The site on bacterial molybdopterin adenylyltransferase posed a problem of mixed chemistry. Its helices and loops placed acidic and basic side chains among alanines, prolines and other nonpolar groups, so a binder had to cover hydrocarbon surface while accommodating charges of both signs. The structures and binding effects described here all came from computation, and none was tested at the bench.

Target sequence: MSEIPLRAAVITVSDRVHRGVYEDKSGPAAQASLKELGFEIVATVVVPDEAPAITDALLTWSSKAELVVTTGGTGCAPRDLTPEATMPVLERLVPGIAEKMRIAGSTFEPRSWLSRGVSGLRGRCLIVNLPGSPKGVIESLDAVGMVLIHAIRLANGDTAH

Starting binder, a 63-residue miniprotein: QPHFTGEDYRAAYDFYKGIREGKVPGNSEAISILKKIDDNDDDDDDIEDKLFDKFLEAYKKSQ

Folding the sequences together gives this model.
């Protein structure tokens, strides 16, 4: 087991935050939740709802962290492209993470079933698409947080418990 | 506009969850805002986020 904290990057996907006309609220919520799980936050970035920008950020930070999370762009609107930008980056899909997040969110918000978020591995990095709201981010990370840590340890060859 | 930290959202979510699960009594302002959140049929994410910010404000006032 490493004595150094696992590293996480947070990518906010939002045209309005990127243009500076809306304050990023979901990124800070993700940072707080990930810190409680024991992650060191090594990057926070904002990209527009454009597939090349999202993909480039995922490629950059998946080589520099054990966890990369996105927040935003997972709905059904025309510019919600995060899943499509993420899929080419993933080497191995881990569909149960996104399934668990949808189930957890659906307890009080049936529209959680409309999330198109994906999760998977690229090398030794786990990539997870989170919802675009602060509440959704915290709820999702509460639902899956310890499973994320376990998946990362396995991807890094750590078979100890 | 009040600036809220990630830690503020974390604490507000714990309060929200506690009320939903029947583990924490809500105050009347917090309960009123939850009702507005539940009644919101608009798919506009900005409205739901603004309502949760108001819930956060109610939580901080109760501390």
């Amino acid at each position: 087991m490493s004595e150094i904290p696992l590293r996480a990057a947070v990518i906010t996907v939002s045209d309005r935050v990127h243009r500076g006309v809306y304050e990023d609220k979901s990124g800070p919520a993700a940072q707080a939740s990930l810190k409680e799980l024991g992650f060191e936050i090594v990057a926070t970035v904002v990209v527009p709802d454009e597939a090349p920008a999202i993909t480039d950020a995922l490629l950059t930070w998946s080589s520099k962290a054990e966890l990369v999370v996105t927040t935003g762009g997972t709905g059904c609107a025309p510019r919600d492209l995060t899943p499509e930008a993420t899929m080419p980056v993933l080497e191995r899909l881990v569909p149960g993470i996104a399934e668990k997040m949808r189930i957890a969110g659906s307890t009080f918000e049936p529209r959680s079933w409309l999330s198109r978020g994906v999760s998977g591995l690229r090398g030794r990095c786990l990539i997870v698409n989170l919802p675009g709201s602060p509440k959704g981010v915290i709820e999702s990370l509460d639902a899956v947080g310890m499973v994320l840590i376990h998946a990362i340890r396995l991807a890094n060859g750590d078979t100890a418990h | 506009q009040p600036h809220f930290t990630g830690e503020d959202y974390r604490a507000a979510y714990d309060f929200y969850k506690g009320i939903r699960e029947g583990k924490v009594p809500g105050n009347s302002e917090a309960i009123s805002i939850l009702k507005k959140i539940d009644d919101n049929d608009d798919d506009d994410d900005d409205i739901e986020d603004k309502l949760f910010d108001k819930f956060l404000e109610a939580y901080k006032k109760s501390q």

The binder faced the site mainly with its first and third helices and the loop preceding the third. Each round made one or more swaps in the template, the best design up to that point. Swaps always refer to the binder, and target residues are identified as such.

## Round 1: Two tyrosines and an aspartate

Tyr9→His, Tyr16→His and Asp46→Phe were made together. Tyr9 had rested against target Lys25 and Pro134, Tyr16 had lain against target Lys135, and Asp46 had formed a salt bridge with target Arg16.

Predicted affinity was far lower. The histidines kept the same neighbors, but Phe46 only grazed target Tyr22, and the binder shifted. The lost bridge and smaller rings could each have contributed.

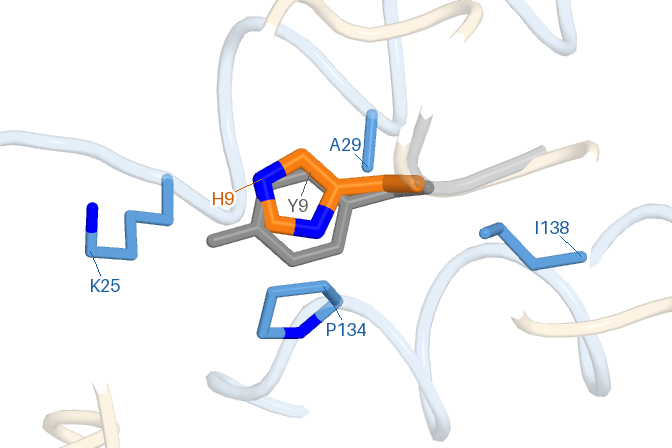
Tyr9→His beside target Lys25, Ala29, Pro134 and Ile138, with the old side chain gray, the new one orange and target residues blue. Here and below, any dashes link polar atoms that lie close in one sampled model; the description keeps to bonds found in a majority of the models.

## Round 2: Arginine 10

Arg10→Leu replaced a first-helix residue that lay against target Glu36 and Ile138 and paired with target Asp142.

Predicted affinity rose, and this design became the template. Leu10 kept the first two neighbors and added target Ala32, while binder Lys17 took over the bridge to Asp142. The patch probably suited a compact nonpolar side chain, especially with another residue available to supply the charge.

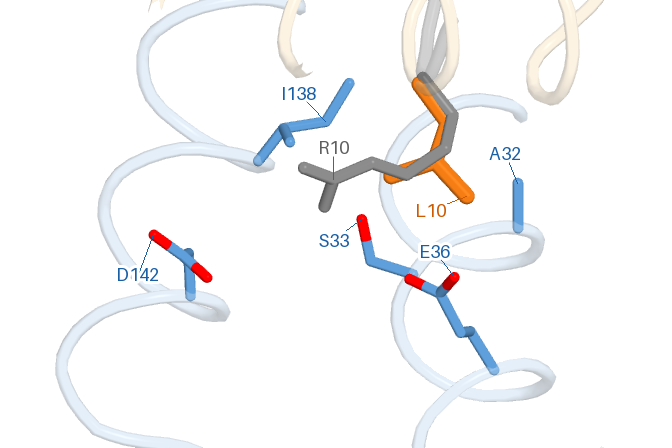
Arg10→Leu among target Ala32, Ser33, Glu36, Ile138 and Asp142.

## Round 3: Phenylalanine 4

Phe4→Tyr added a hydroxyl to a loop residue that had no lasting contact with the target.

Predicted affinity was essentially unchanged, and the template stayed. Tyr4 also remained clear of the target, apparently leaving its hydroxyl no partner there.

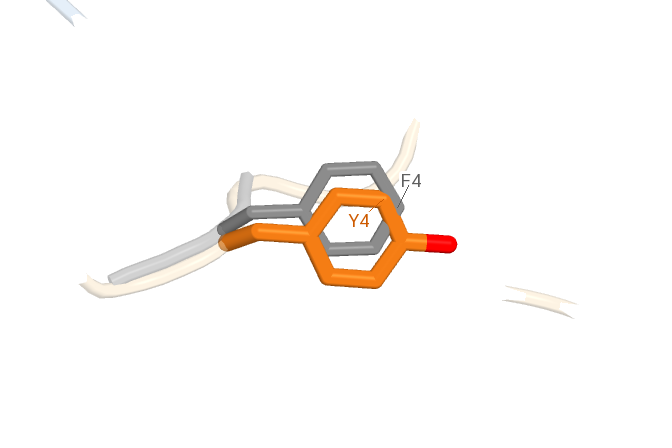
Phe4→Tyr, with no target residue near enough to draw.

## Round 4: Lysine 50

Lys50→Glu reversed a third-helix charge that did not engage the target.

The swap made little difference to predicted affinity and was not kept. Glu50 found no partner either, which probably explained why the sign of the charge mattered so little in this template.

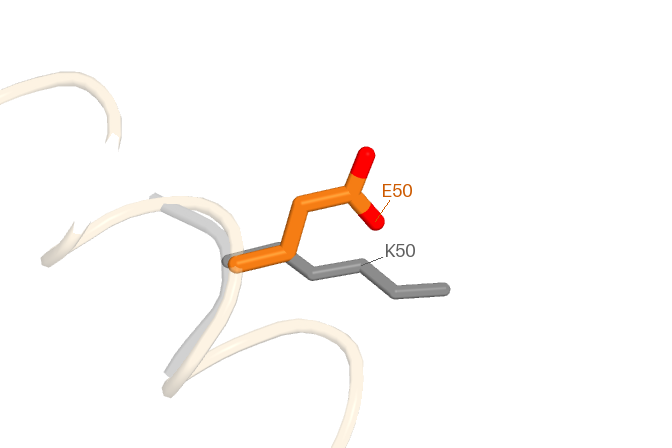
Lys50→Glu, with no target residue within drawing range.

## Round 5: Aspartate 46

Asp46→Glu lengthened the acid paired with target Arg16 by one methylene.

Predicted affinity held level, and the template was retained. Glu46 made the same salt bridge, suggesting that the flexible arginine could meet a carboxylate at either distance.

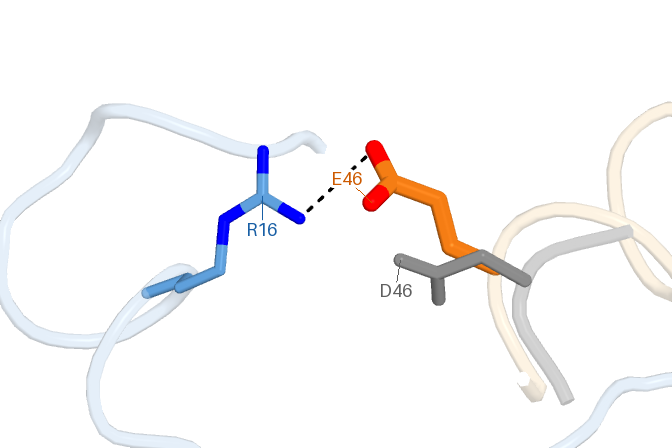
Asp46→Glu next to target Arg16.

## Round 6: Leucine 10

Leu10→Glu put an acid where leucine had nestled among target Ala32, Glu36 and Ile138.

Predicted affinity fell sharply, and the binder could not be placed reliably. A carboxylate probably suited this spot poorly, being costly to strip of water and repelled by target Glu36.

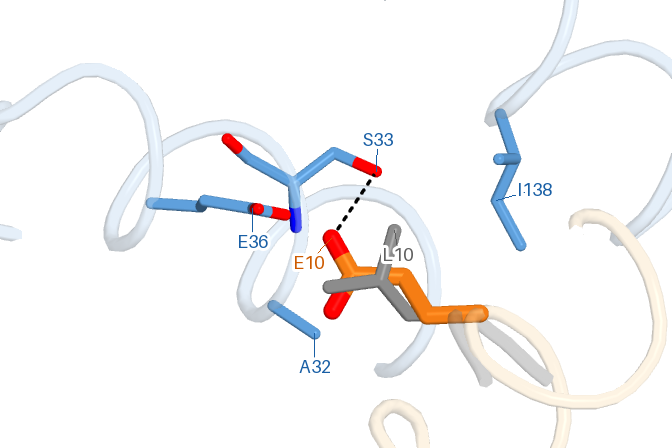
Leu10→Glu with target Ala32, Ser33, Glu36 and Ile138.

## Round 7: Positions 20, 46 and 52

This round combined Arg20→Tyr, Asp46→Gly and Phe52→Ala. The old residues had met target Phe108, Arg16 and Lys135, respectively.

The variant had much lower predicted affinity and no dependable binding orientation. Two charges and a large ring had been removed at once, so no single swap could be blamed.

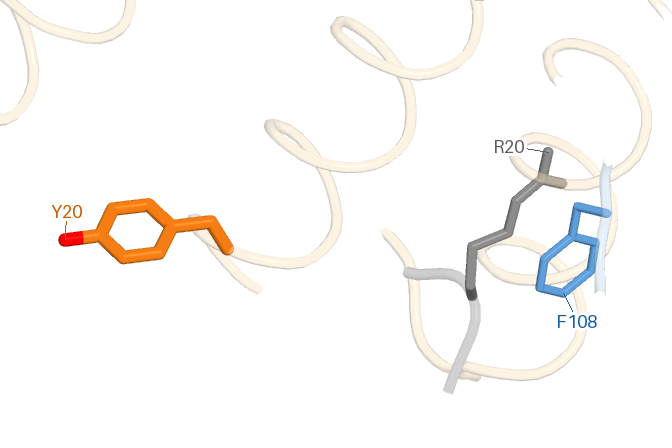
Arg20→Tyr near target Phe108, with the variant superimposed on the template's pose.

## Round 8: Arginine 20

Arg20→Ile altered the first-helix residue that leaned on target Phe108.

Predicted affinity dropped steeply. Ile20 still touched the ring, but binder Glu48 lost its bridge to target Arg111. Nonpolar contact alone seemed insufficient here. Arginine's reach and charge may have mattered, since a guanidinium group can interact favorably with an aromatic ring.

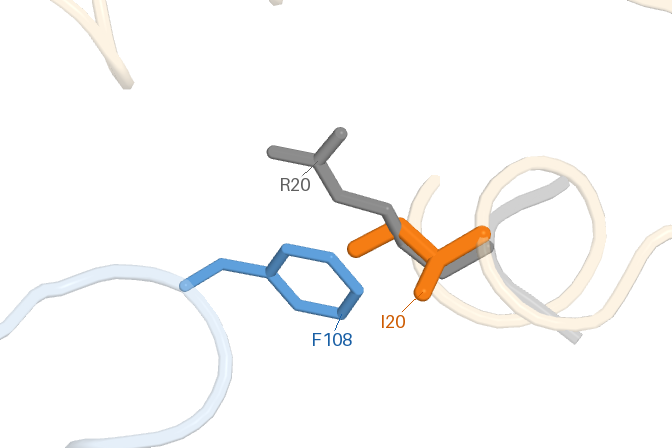
Arg20→Ile beside target Phe108.

## Round 9: Tyrosine 13

Tyr13→Arg replaced a first-helix ring that spanned target Lys135, Ile138, Glu139 and Asp142.

Far lower predicted affinity followed, and the modelled placement became uncertain. Although acids lay nearby, arginine probably could not reproduce the ring's broad, flat contact, and it may have been repelled by target Lys135.

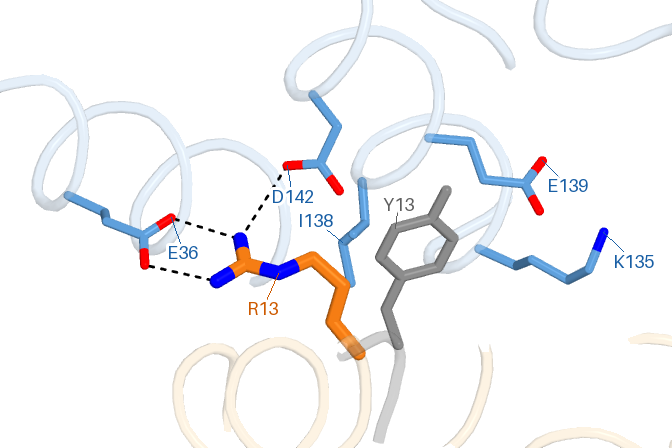
Tyr13→Arg among target Glu36, Lys135, Ile138, Glu139 and Asp142.

## Round 10: Positions 3, 8, 10 and 23

The swaps were His3→Pro, Asp8→Phe, Leu10→Gly and Lys23→Val. His3 had hydrogen-bonded to target Glu23, and Leu10 had covered target Ala32, Glu36 and Ile138. The other two had no persistent target partners.

Predicted affinity was much lower, with no trustworthy arrangement of the complex. Glycine would have uncovered the patch and could have loosened the helix, but its effect was not separated from the others.

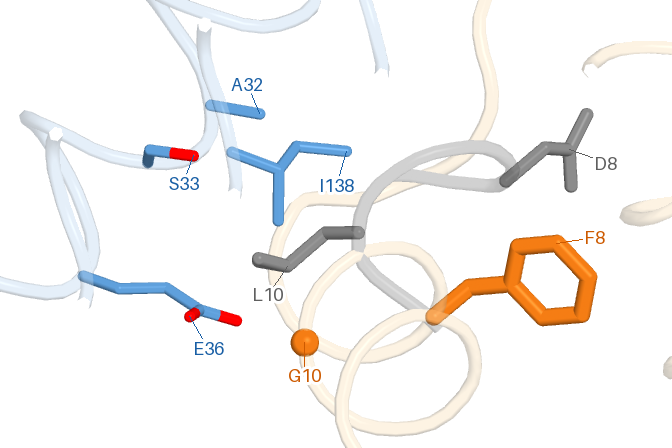
Leu10→Gly and Asp8→Phe, with target Ala32, Ser33, Glu36 and Ile138.

## Round 11: Three aspartates

Asp44→Asn, Asp46→Asn and Asp53→Asn removed charge while preserving shape. Asp44 had been free of the target, whereas Asp46 and Asp53 had paired with target Arg16 and Lys25, respectively.

The loss in predicted affinity was large. Asn46 managed a hydrogen bond to Arg16, Asn53 scarcely reached Lys25, and the bridge from binder Glu48 to target Arg111 disappeared. Taken together, the swaps suggested that this basic region needed charged partners.

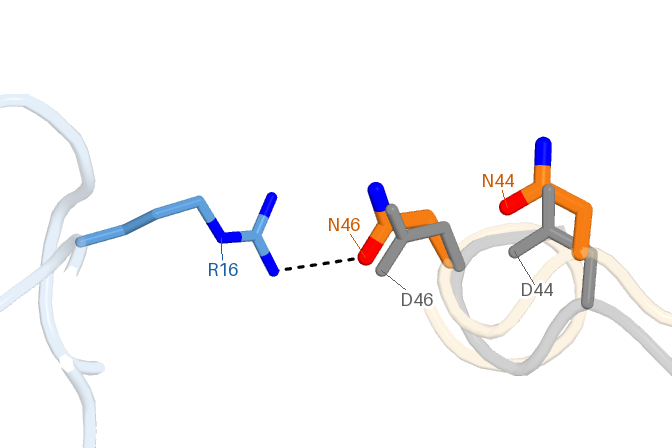
Asp46→Asn and Asp44→Asn, with target Arg16.

## Round 12: Phenylalanine 52

Phe52→Glu exchanged a third-helix ring lying against target Lys135 for an acid.

Predicted affinity came out far lower, and no convincing complex emerged. A lysine offers a hydrocarbon stalk as well as a charged tip, and the ring probably used the stalk. It may also have supported the binder's own fold.

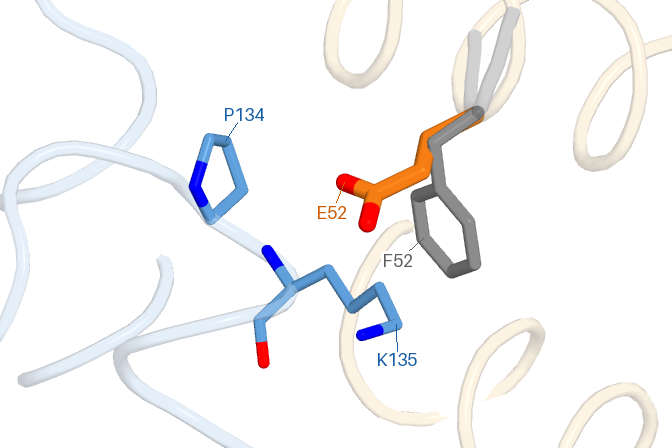
Phe52→Glu near target Pro134 and Lys135, with the variant overlaid on the template's pose.

## Round 13: Positions 16, 34 and 40

Tyr16→Leu, Leu34→Ile and Asn40→Leu came together. Tyr16 had contacted target Lys135, Leu34 in the second helix had stood apart from the target, and Asn40 in the following loop had brushed target Arg111.

Predicted affinity was higher, and all three swaps entered the template. Leu16 only skimmed Lys135 and Ile34 stayed away, but Leu40 settled against Arg111. That arginine gained a backbone hydrogen bond with binder Ile37 and lost one with binder Asp42. Binder Arg20 now bridged target Glu109 and Glu139. Better cover for Arg111 and more room for Arg20 were plausible causes, though no swap was isolated.

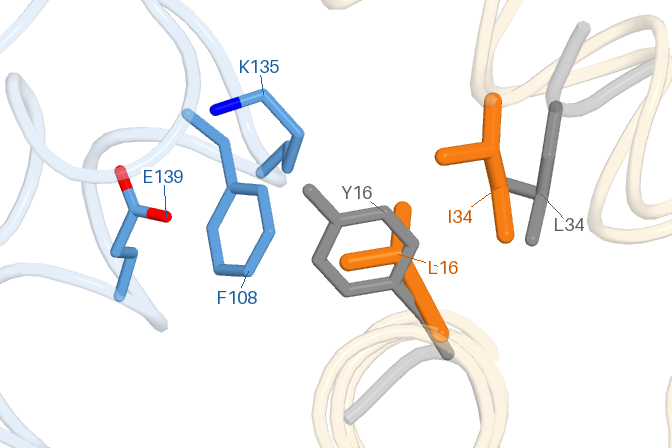
Tyr16→Leu and Leu34→Ile, with target Phe108, Lys135 and Glu139.

## Round 14: Positions 24, 42, 49 and 50

This round made Val24→Ile, Asp42→Ser, Asp49→Gly and Lys50→Glu. Asp42 had touched target Arg111 lightly, and Asp49 had hydrogen-bonded to target Tyr22. Val24 and Lys50 had no regular target contacts.

Predicted affinity increased, making this variant the template. Ile24 remained outside the interface, Ser42 formed a backbone hydrogen bond with Arg111, and Gly49 lay just within reach of target Lys25, Ser133 and Pro134. Glu50 hydrogen-bonded to Tyr22 and paired with Lys25. Binder Asp43 and Asp45 gained hydrogen bonds to the backbone of target Cys76 and Gly132, respectively.

Lys50→Glu alone had been neutral in round 4, so any benefit from it probably depended on other swaps. Removing the side chain at position 49 may have let the helix approach more closely.

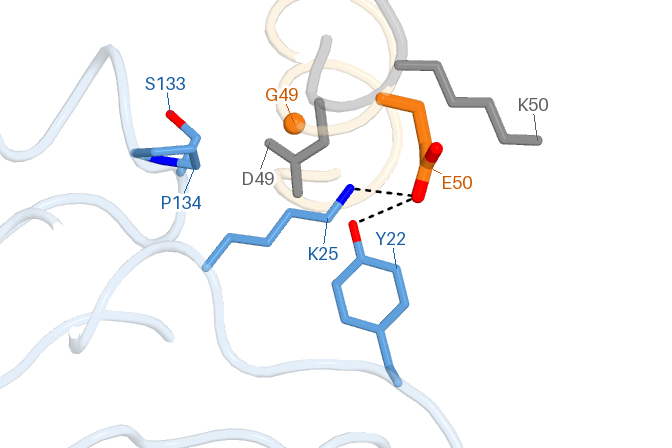
Asp49→Gly and Lys50→Glu beside target Tyr22, Lys25, Ser133 and Pro134.

## Round 15: Aspartate 46 again

Asp46→Glu was repeated in the current template, where Asp46 bridged target Arg16 and met target Tyr22 through side-chain contact and a backbone hydrogen bond.

Predicted affinity hardly moved, and the swap was set aside. Glu46 lacked the hydrogen bond but kept the bridge and lay against both residues. Charge again seemed more important than length.

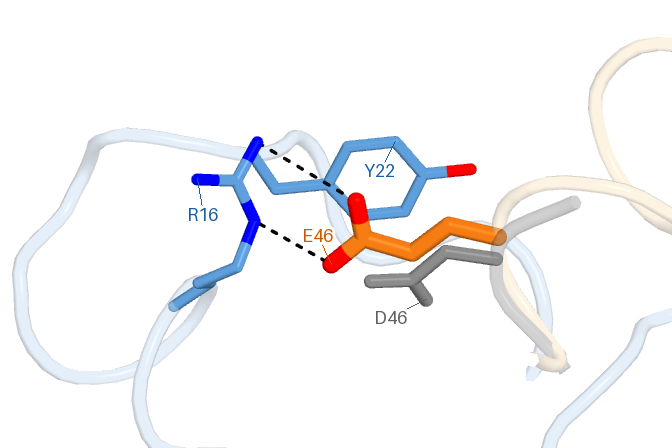
Asp46→Glu with target Arg16 and Tyr22.

## Round 16: Positions 10, 45, 50 and 53

Leu10→Lys accompanied Asp45→Glu, Glu50→Arg and Asp53→Glu. Leu10 had covered target Ala32, Ser33 and Ile138, and Asp45 had met target Gly132 and Ser133. Glu50 had engaged target Tyr22 and Lys25, sharing the lysine with Asp53.

Predicted affinity was lower. Lys10 paired with target Glu36 but left Ala32 and Ser33, while Arg50 lost both partners. Glu45 still bonded to Gly132, and Glu53 to Lys25. The losses at positions 10 and 50 were the likeliest causes, although neither was tested alone.

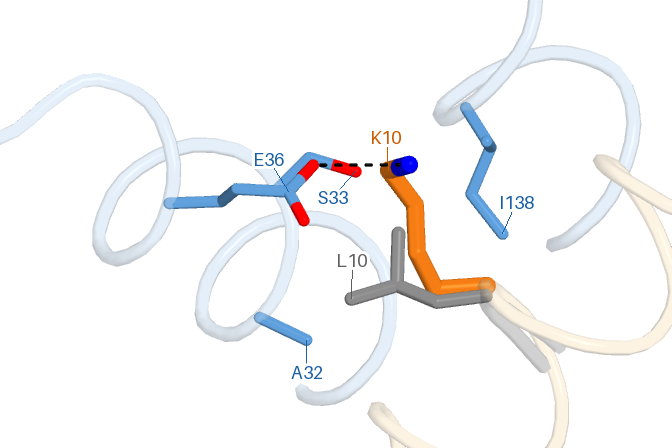
Leu10→Lys among target Ala32, Ser33, Glu36 and Ile138.

## Round 17: Aspartate 38

Asp38→Trp replaced a second-helix acid that sat near the like charge of target Glu109.

Predicted affinity declined greatly. Trp38 found no stable target partner. Binder Arg20 lost its bridge to Glu109, Leu40 no longer nestled against target Arg111, and Asp43 lost its bond to target Cys76. The bulky ring may have disturbed these neighbors, outweighing any relief of repulsion.

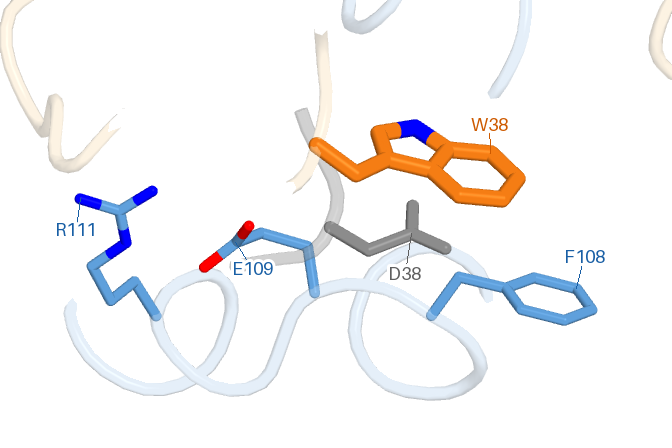
Asp38→Trp near target Phe108, Glu109 and Arg111.

## Round 18: Leucine 10 again

Leu10→Met offered a longer, unbranched side chain to target Ala32, Ser33 and Ile138.

Predicted affinity stayed about the same, so leucine remained. Met10 kept those contacts and also reached target Glu36. The patch appeared to accept either nonpolar shape.

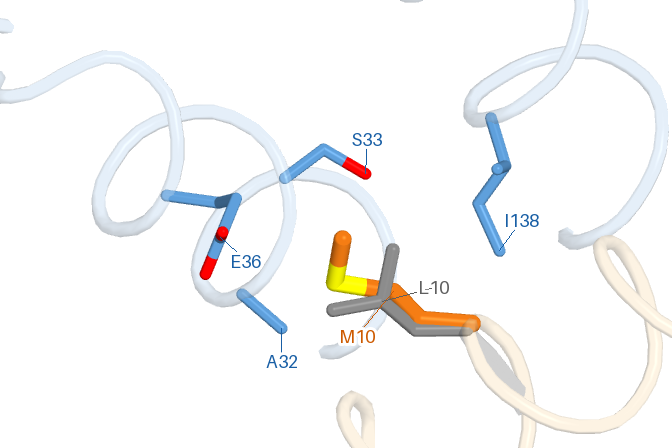
Leu10→Met with target Ala32, Ser33, Glu36 and Ile138.

## Round 19: Positions 20, 38, 40 and 53

Arg20→Met, Asp38→Met, Leu40→Trp and Asp53→Trp were combined. Arg20 had engaged target Phe108, Glu109 and Glu139, and Asp38 had neighbored Glu109. Leu40 had met target Arg111, and Asp53 had bridged target Lys25.

Predicted affinity was far lower, and the binder's position was unresolved. Lost salt bridges and added bulk were both possible causes, but their effects could not be separated.

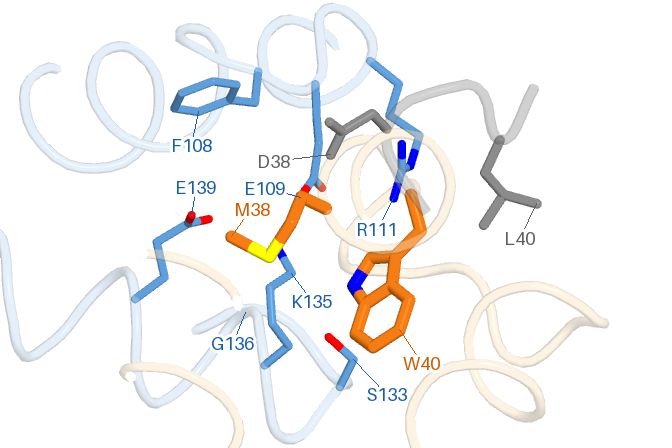
Leu40→Trp and Asp38→Met laid onto the template's pose, near target Phe108, Glu109, Arg111, Lys135 and Glu139.

## The resulting design

The best design was the template from round 14, carrying Arg10→Leu, Tyr16→Leu, Val24→Ile, Leu34→Ile, Asn40→Leu, Asp42→Ser, Asp49→Gly and Lys50→Glu. Its predicted affinity was far higher than the starting binder's, and its interface was modelled with confidence.

Final sequence: QPHFTGEDYLAAYDFLKGIREGKIPGNSEAISIIKKIDDLDSDDDDIEGELFDKFLEAYKKSQ

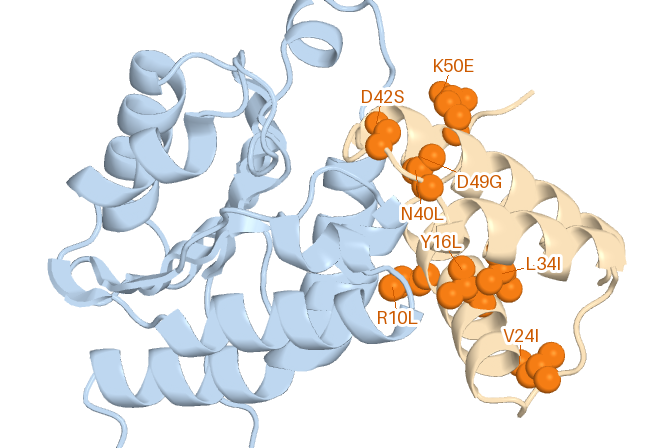
The final complex, with the target pale blue, the binder pale orange and side chains that differ from the start as orange spheres.

At the center of the interface, the predictions favored nonpolar and aromatic side chains: leucine or methionine at binder position 10 over target Ala32 and Ile138, Tyr13 across target Lys135 and Ile138, and Phe52 against target Pro134 and Lys135. Binder Tyr9 extended this surface toward target Lys25.

Around that center, they favored matched charges. Binder Arg20 served target Phe108, Glu109 and Glu139, and Lys17 paired with target Asp142. Either acid at binder position 46 suited target Arg16, Glu48 met target Arg111, and Glu50 and Asp53 met target Lys25. Leu40, Ser42 and Gly49 were supported only as members of combined swaps.

The predictions argued against an acid at position 10 or 52, arginine at 13, isoleucine at 20, tryptophan at 38, and neutralizing several binder aspartates together. A nearby opposite charge on the target was not reason enough to give up a well-placed ring.